Researcher: The target is Organic solvent tolerance-like N-terminal domain-containing protein, from Bacteria.

Target sequence: MEARKKENLVIFRGDVVAQQKDYTLYSRELHVYYADGQEIKEMIATGDVRIVQSDKVATGEKAVYTKVNRAVVLTGNPQVEQDCDVVKGEKIIIYLDEDKSVVEGSGDNRVTVIMHPKDEKTKAKCR

Starting minibinder sequence: MSKIAEIYFTDPEDGKEYRLEIYLDEDEDGDLYGEVILYDEDDNELDVDQYGPIENFPELLEYVFEKYVGRGLNFEDLFFILIRLN

This is the structural model for those sequences.
Amino acid sequence: MEARKKENLVIFRGDVVAQQKDYTLYSRELHVYYADGQEIKEMIATGDVRIVQSDKVATGEKAVYTKVNRAVVLTGNPQVEQDCDVVKGEKIIIYLDEDKSVVEGSGDNRVTVIMHPKDEKTKAKCR
Amino acid sequence: MSKIAEIYFTDPEDGKEYRLEIYLDEDEDGDLYGEVILYDEDDNELDVDQYGPIENFPELLEYVFEKYVGRGLNFEDLFFILIRLN
Repeated sequence: MEARKKENLVIFRGDVVAQQKDYTLYSRELHVYYADGQEIKEMIATGDVRIVQSDKVATGEKAVYTKVNRAVVLTGNPQVEQDCDVVKGEKIIIYLDEDKSVVEGSGDNRVTVIMHPKDEKTKAKCR
Repeated sequence: MSKIAEIYFTDPEDGKEYRLEIYLDEDEDGDLYGEVILYDEDDNELDVDQYGPIENFPELLEYVFEKYVGRGLNFEDLFFILIRLN
């Protein structure tokens, strides 16, 4: 018989607001998984997820942050809005250290869009 | 009262798993109070603690982490996040 070790978990419910750098996350729930060294390994946000950085607003049903990738993966009808442009996809990846968001299409991957903050304006290509 | 957090941890002294349930309530005067319930892995209630009045939820979490730090609950990064959850 193999005993399975459970991971450490903190669950927050209600009107969750979490901040890191210039990102603000809003959700109904936040699950925080931490390792034996007391470091956050993974965070999962669910319920009307909104991620705001300056003029960039990303929304979806679920967001997963991993420390290994230092990135947030947003799914569940995800979209990102910047400068009145709205881009929708199957998955949006927000790279926290690089200040960029990548919007990916379905499994056959018809369109990939890369978006940057306004400080260095780059016109995103949609679809 | 509304359950606003659940914390799962393993106590290094006995190697057993525990669960904290944290409830928040507001009385008629608008004062916030917390209730913290400790369960073992078989859902036996081991402790009930009430704390308040508090100014906000992060204050309640700081109290809980300090109370249980010697039992394996140590979350420096979480304090940074929890202060901004409200």

Modeller: The structures and binding effects here are model predictions, so experiments might show something different.

Researcher: What does I4->E + N74->L + L78->G do to the binder?

Modeller: I4, in the first strand, and loop residues N74 and L78 have no assignable partners, because the starting design lacks a reliable placement. The candidate is predicted to bind worse. It also fails to settle on the target, so contacts offer no explanation.

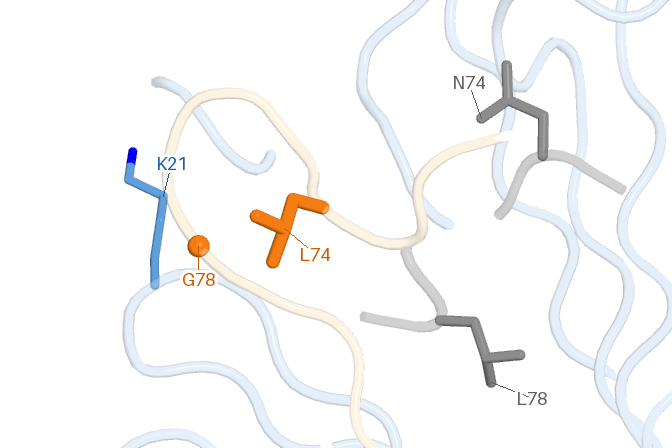
L78->G and N74->L near target K21, with the old binder overlaid on the new pose, old side chains gray, new ones orange and target residues blue. Only one of the repeated predictions is pictured each time, with dashes for its possible hydrogen bonds; the description keeps to bonds found in a majority of the models.

Researcher: And N74->P alone, in that loop?

Modeller: This is predicted to strengthen binding, and the candidate becomes the incumbent. P74 rests against target Y34. Proline restricts the backbone, which may hold the loop in a shape suited to docking.

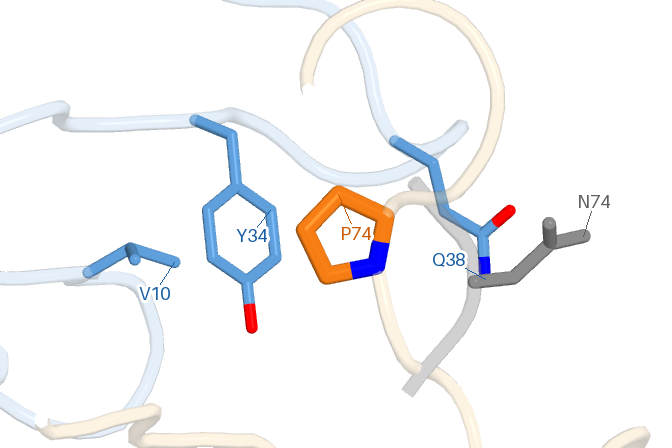
N74->P with target V10, Y34 and Q38.

Researcher: What about E17->D in the second strand?

Modeller: E17 grazes target K5. Shortening it is expected to enhance affinity, so D17 is carried forward. It only brushes target K6, but binder E76 now meets target Q38, and binder K3 no longer sits close to the similarly charged target R13. The benefit may be indirect.

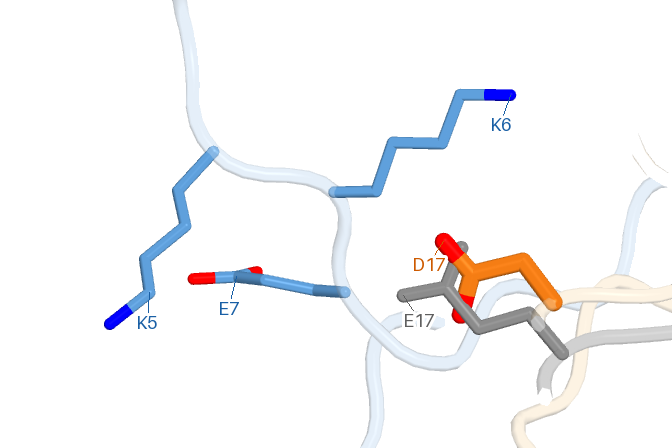
E17->D with target K5, K6 and E7.

Researcher: How does I81->T fare?

Modeller: I81, in the fifth strand, lies against target A18. The substitution is predicted to weaken binding. T81 only skims target A18 and Q19, and binder E76 loses its packing with target Q38. In this pose, the smaller, more polar threonine probably fits less snugly.

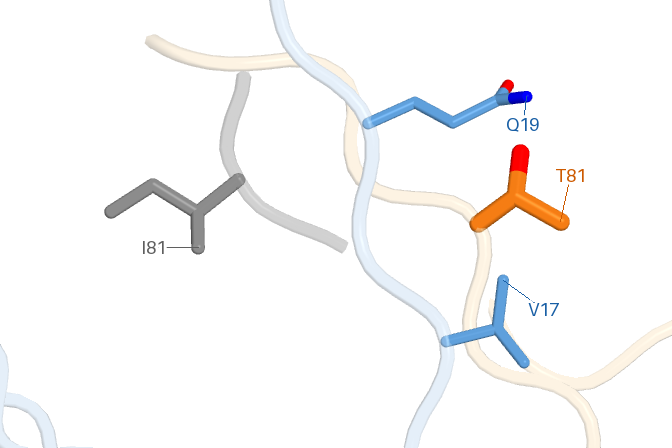
I81->T with target V17 and Q19, the old binder overlaid on the new pose.

Researcher: What happens with K3->Q + G72->D + F75->E?

Modeller: First-strand K3 grazes target R13. In the loop, G72 brushes target N8 and Q38, and F75 makes a backbone hydrogen bond to the latter. The candidate is predicted to bind worse. Both new acidic residues hydrogen-bond to target Q38, but the binder shifts, trading several contacts, including its E6 against target I11, for others. No single substitution can be blamed.

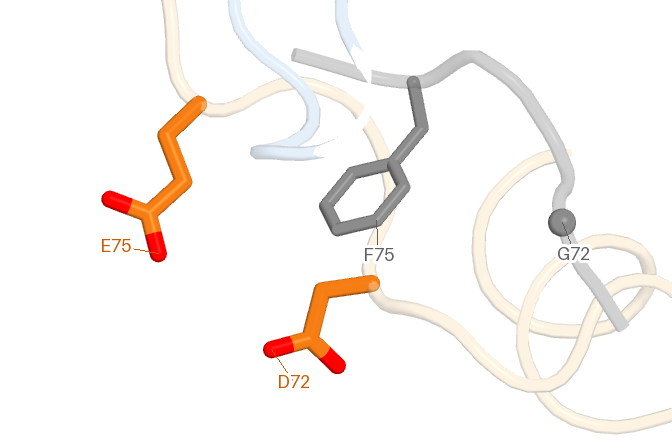
F75->E and G72->D, the old binder overlaid on the new pose.

Researcher: And P74->M?

Modeller: The incumbent's P74 nestles against target N8 and Y34. Methionine is expected to reduce affinity sharply. No dependable pose remains, suggesting that a flexible hydrophobic chain cannot replace proline's backbone restraint.

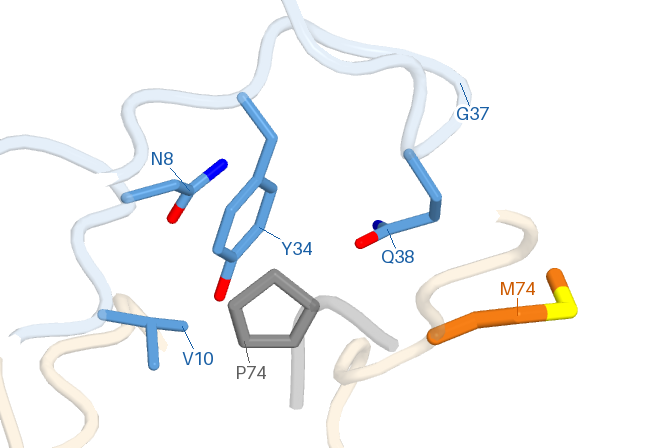
P74->M with target N8, V10, Y34 and Q38.

Researcher: What about D17->Y + L78->T + I81->R?

Modeller: Binder D17 and L78 lightly contact target K6 and Y34, respectively, while I81 meets target A18. The combination is predicted to weaken binding greatly. Docking becomes uncertain, perhaps because two hydrophobic side chains turn polar, though the effects cannot be separated.

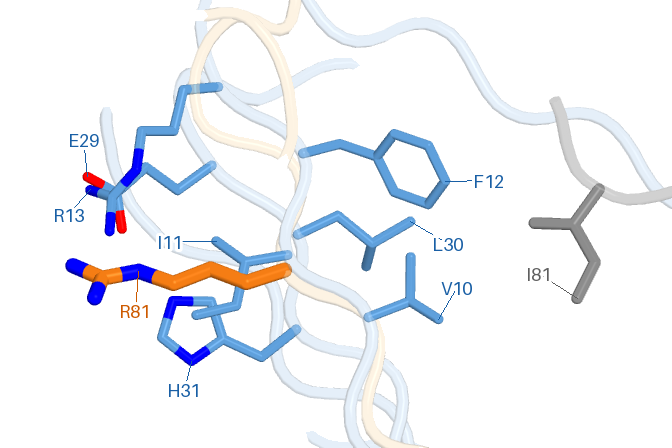
I81->R overlaid on the earlier pose, with target residues including F12, R13 and L30.

Researcher: How does E6->P + F75->E + L82->R do?

Modeller: First-strand E6 pairs backbones with target I11, packs against it and forms a salt bridge with target R13. Binder F75 hydrogen-bonds to target Q38, and fifth-strand L82 skims target V16 through A18. The candidate is predicted to bind far worse, with no settled placement. Proline lacks both an amide hydrogen and a charge, so it plausibly contributes.

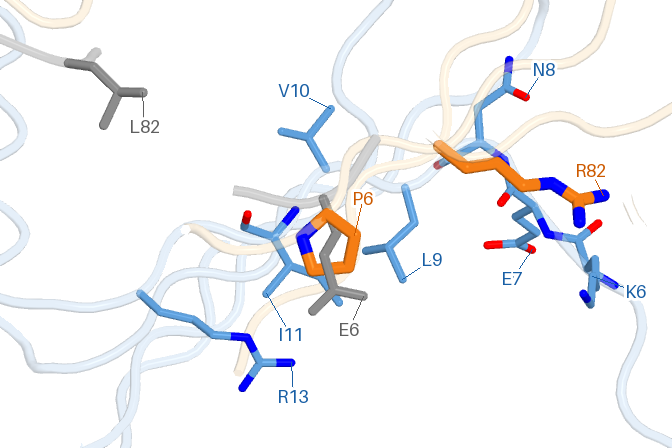
E6->P and L82->R overlaid on the earlier pose, with target residues including I11 and R13.

Researcher: And I7->N + F75->L + N86->Y?

Modeller: First-strand I7 leans on target V10, F75 has its bond to target Q38, and terminal N86 grazes target D15. These substitutions are expected to reduce affinity greatly, leaving the pose unresolved. Putting polar asparagine against a valine is one possible cause.

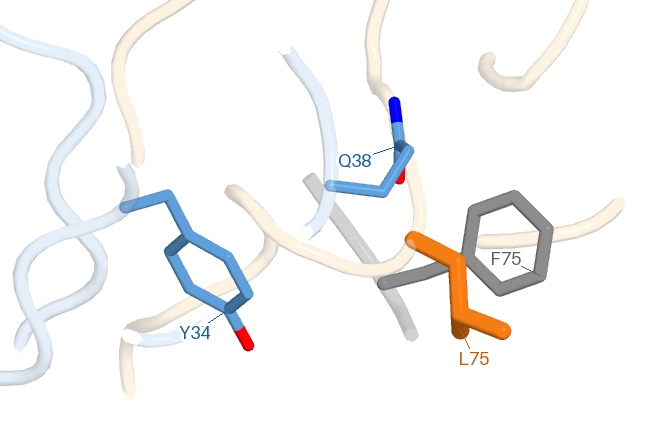
F75->L overlaid on the earlier pose, with target Y34 and Q38.

Researcher: What comes of L61->M + F75->Q + F80->H?

Modeller: Helix residue L61 sits against target F12, F75 bonds to target Q38, and fifth-strand F80 brushes target Q19. Predicted binding is about the same, so the incumbent stays. All the new side chains make only glancing contact, while binder P74 gains packing with target V10, possibly offsetting the losses.

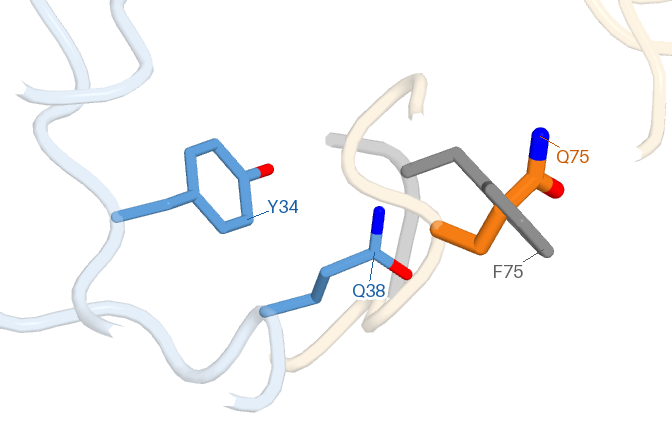
F75->Q with target Y34 and Q38.

Researcher: What about Y8->F in the first strand?

Modeller: Y8 pairs backbones with target L9 and packs against it. Removing its hydroxyl is predicted to weaken binding severely, and the binder has no reliable placement. The contacts do not explain this, since phenylalanine could in principle make both.

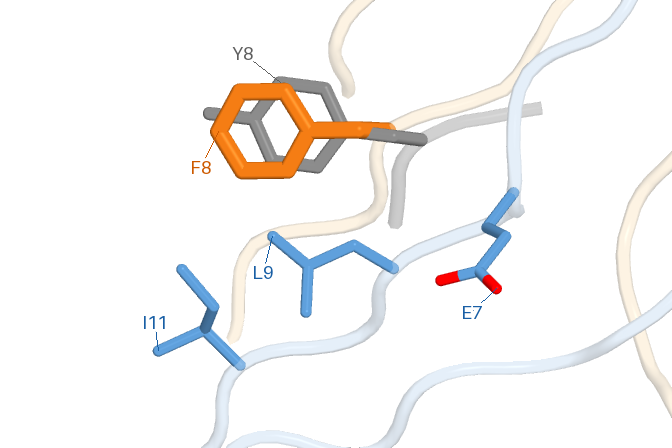
Y8->F with target E7, L9 and I11.

Researcher: And P74->F, at the loop's contact with target N8 and Y34?

Modeller: That candidate is predicted to bind much worse. The pose moves, F74 lies against target Q38, and binder L73 loses its hydrogen bond there. Binder E76 also approaches target E39, another negative charge. Losing proline may let the loop rearrange unfavorably.

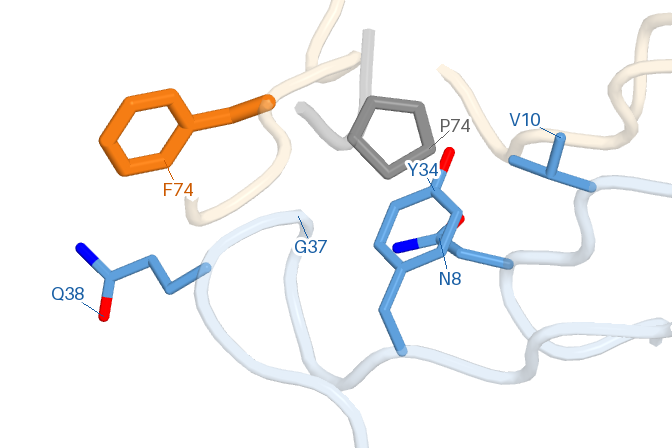
P74->F with target N8, V10, Y34 and Q38.

Researcher: How does P74->W + I81->K + L85->V compare?

Modeller: P74 meets target N8 and Y34, I81 meets target A18, and loop residue L85 has no consistent partner. The set is expected to reduce affinity. In a shifted pose, K81 pairs backbones with target V17 and V85 contacts target D15, but W74 merely grazes target Q38. The missing proline may outweigh the gains.

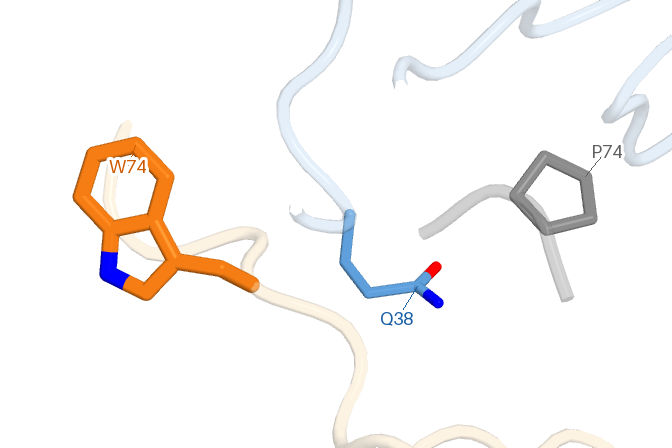
P74->W with target Q38, the old binder overlaid on the new pose.

Researcher: What does E76->F do?

Modeller: Loop residue E76 rests on target Q38. Phenylalanine is predicted to weaken binding. It keeps that contact, while others reshuffle: binder Y8 replaces E6 in packing against target I11, and binder G72 replaces L73 in bonding to target Q38. These exchanges reveal no clear cause.

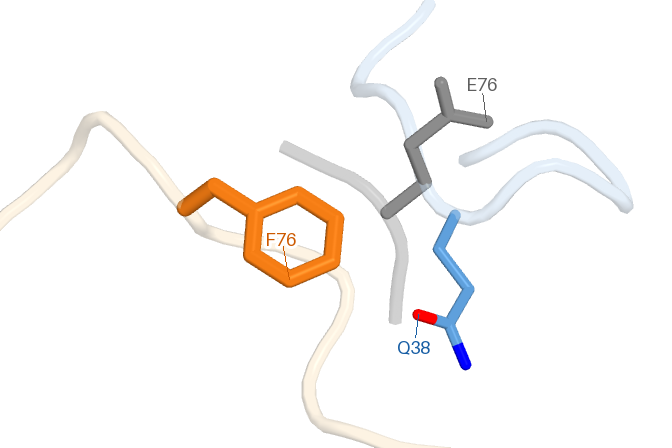
E76->F with target Q38, the old binder overlaid on the new pose.

Researcher: And Y8->P, where the binder pairs with target L9?

Modeller: This is expected to reduce affinity drastically, and no convincing pose emerges. Proline cannot donate a backbone hydrogen bond and fits strands poorly, so it probably disrupts the pairing.

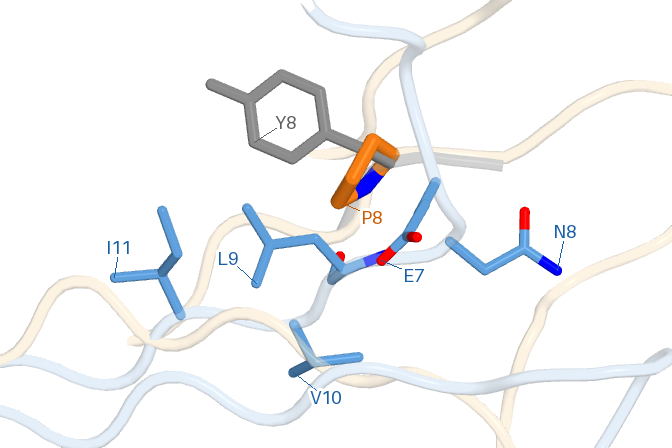
Y8->P overlaid on the earlier pose, with target E7 through I11.

Researcher: What about R71->P + L78->F + I81->T?

Modeller: Loop residue R71 has no lasting contact, L78 grazes target Y34, and I81 lies against target A18. The candidate is predicted to bind better and becomes the incumbent. The binder repositions, with F78 settling against target Q20, I40, M43 and Y65, and T81 pairing backbones and packing with target V17. Binder F65 gains target V10 and Y34. The larger ring at 78 plausibly suits its mostly hydrophobic patch, but cannot take sole credit. Since I81->T alone is predicted to weaken binding, context seems to matter.

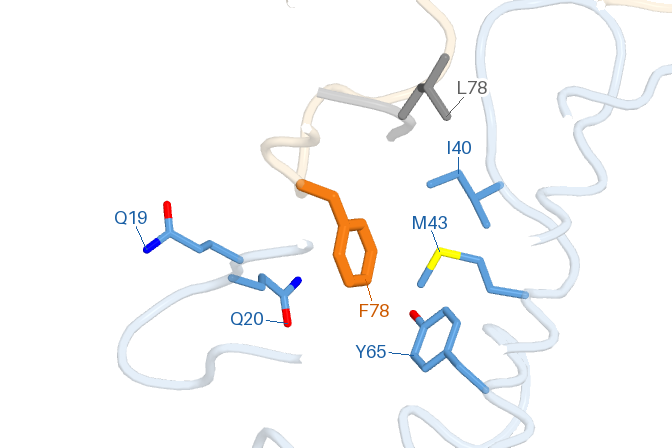
L78->F with target Q19, Q20, I40, M43 and Y65, the old binder overlaid on the new pose.

Researcher: How does I4->V fare?

Modeller: I4 pairs backbones with target R13. Expected affinity is essentially unchanged, and the incumbent keeps isoleucine. Valine preserves the hydrogen bond, probably because both side chains suit strands and the contact uses the main chain.

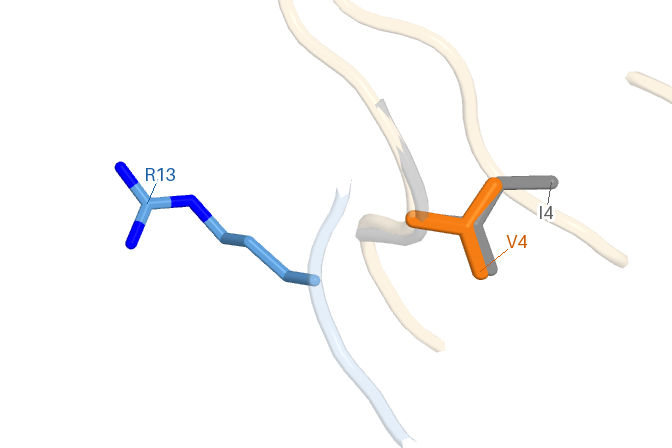
I4->V with target R13.

Researcher: And Y8->I, opposite target L9?

Modeller: The candidate is predicted to bind worse. I8 retains both pairing and packing with target L9, and binder T10 adds a backbone hydrogen bond to target N8. The preference for tyrosine remains unexplained.

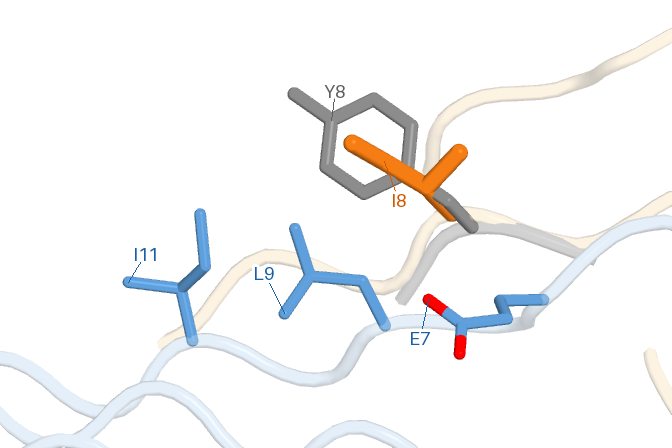
Y8->I with target E7, L9 and I11.

Researcher: Which design is best overall?

Modeller: The incumbent, carrying E17->D + R71->P + N74->P + L78->F + I81->T, is predicted to bind far better than the start, with a confidently modelled interface.

Its sequence: MSKIAEIYFTDPEDGKDYRLEIYLDEDEDGDLYGEVILYDEDDNELDVDQYGPIENFPELLEYVFEKYVGPGLPFEDFFFTLIRLN

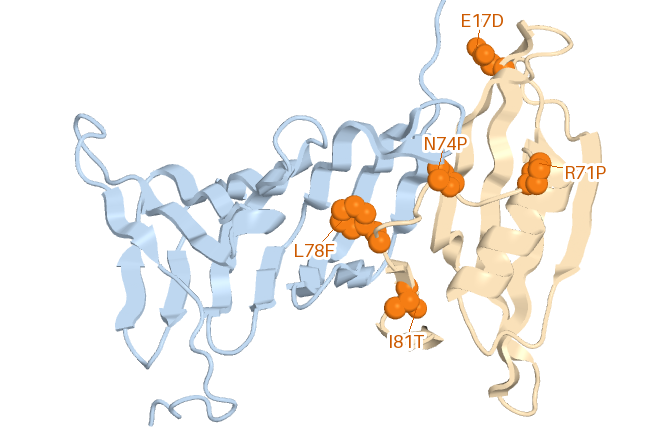
The whole final complex, with the target pale blue, the binder pale orange and side chains that differ from the start as orange spheres.

Researcher: What does this target want from a binder?

Modeller: The predictions favor backbone pairing along two target strands. Binder I4, E6 and Y8 pair with target R13, I11 and L9, respectively, while binder F79, T81 and I83 pair with target Q19, V17 and D15. These positions suit side chains compatible with an extended backbone, with an acid at 6 to meet target R13 and tyrosine at 8.

They also favor hydrophobic, often aromatic, packing. The binder's helix places F57 and L61 on target F12, and F65 on target V10 and Y34. Binder F75, F78 and F80 together cover a surface including target F12, L30, V32, I40 and M43, while binder I7 and L82 meet target V10 and V16. Proline is preferred at binder position 74, beside target Y34.

The predictions argue against replacing binder P74 or Y8, even conservatively in the case of Y8, and against putting proline in the paired first strand or phenylalanine at 76. Polar replacements for binder I7, F78 or L82 also look risky, although that evidence comes only from combined substitutions in an earlier design.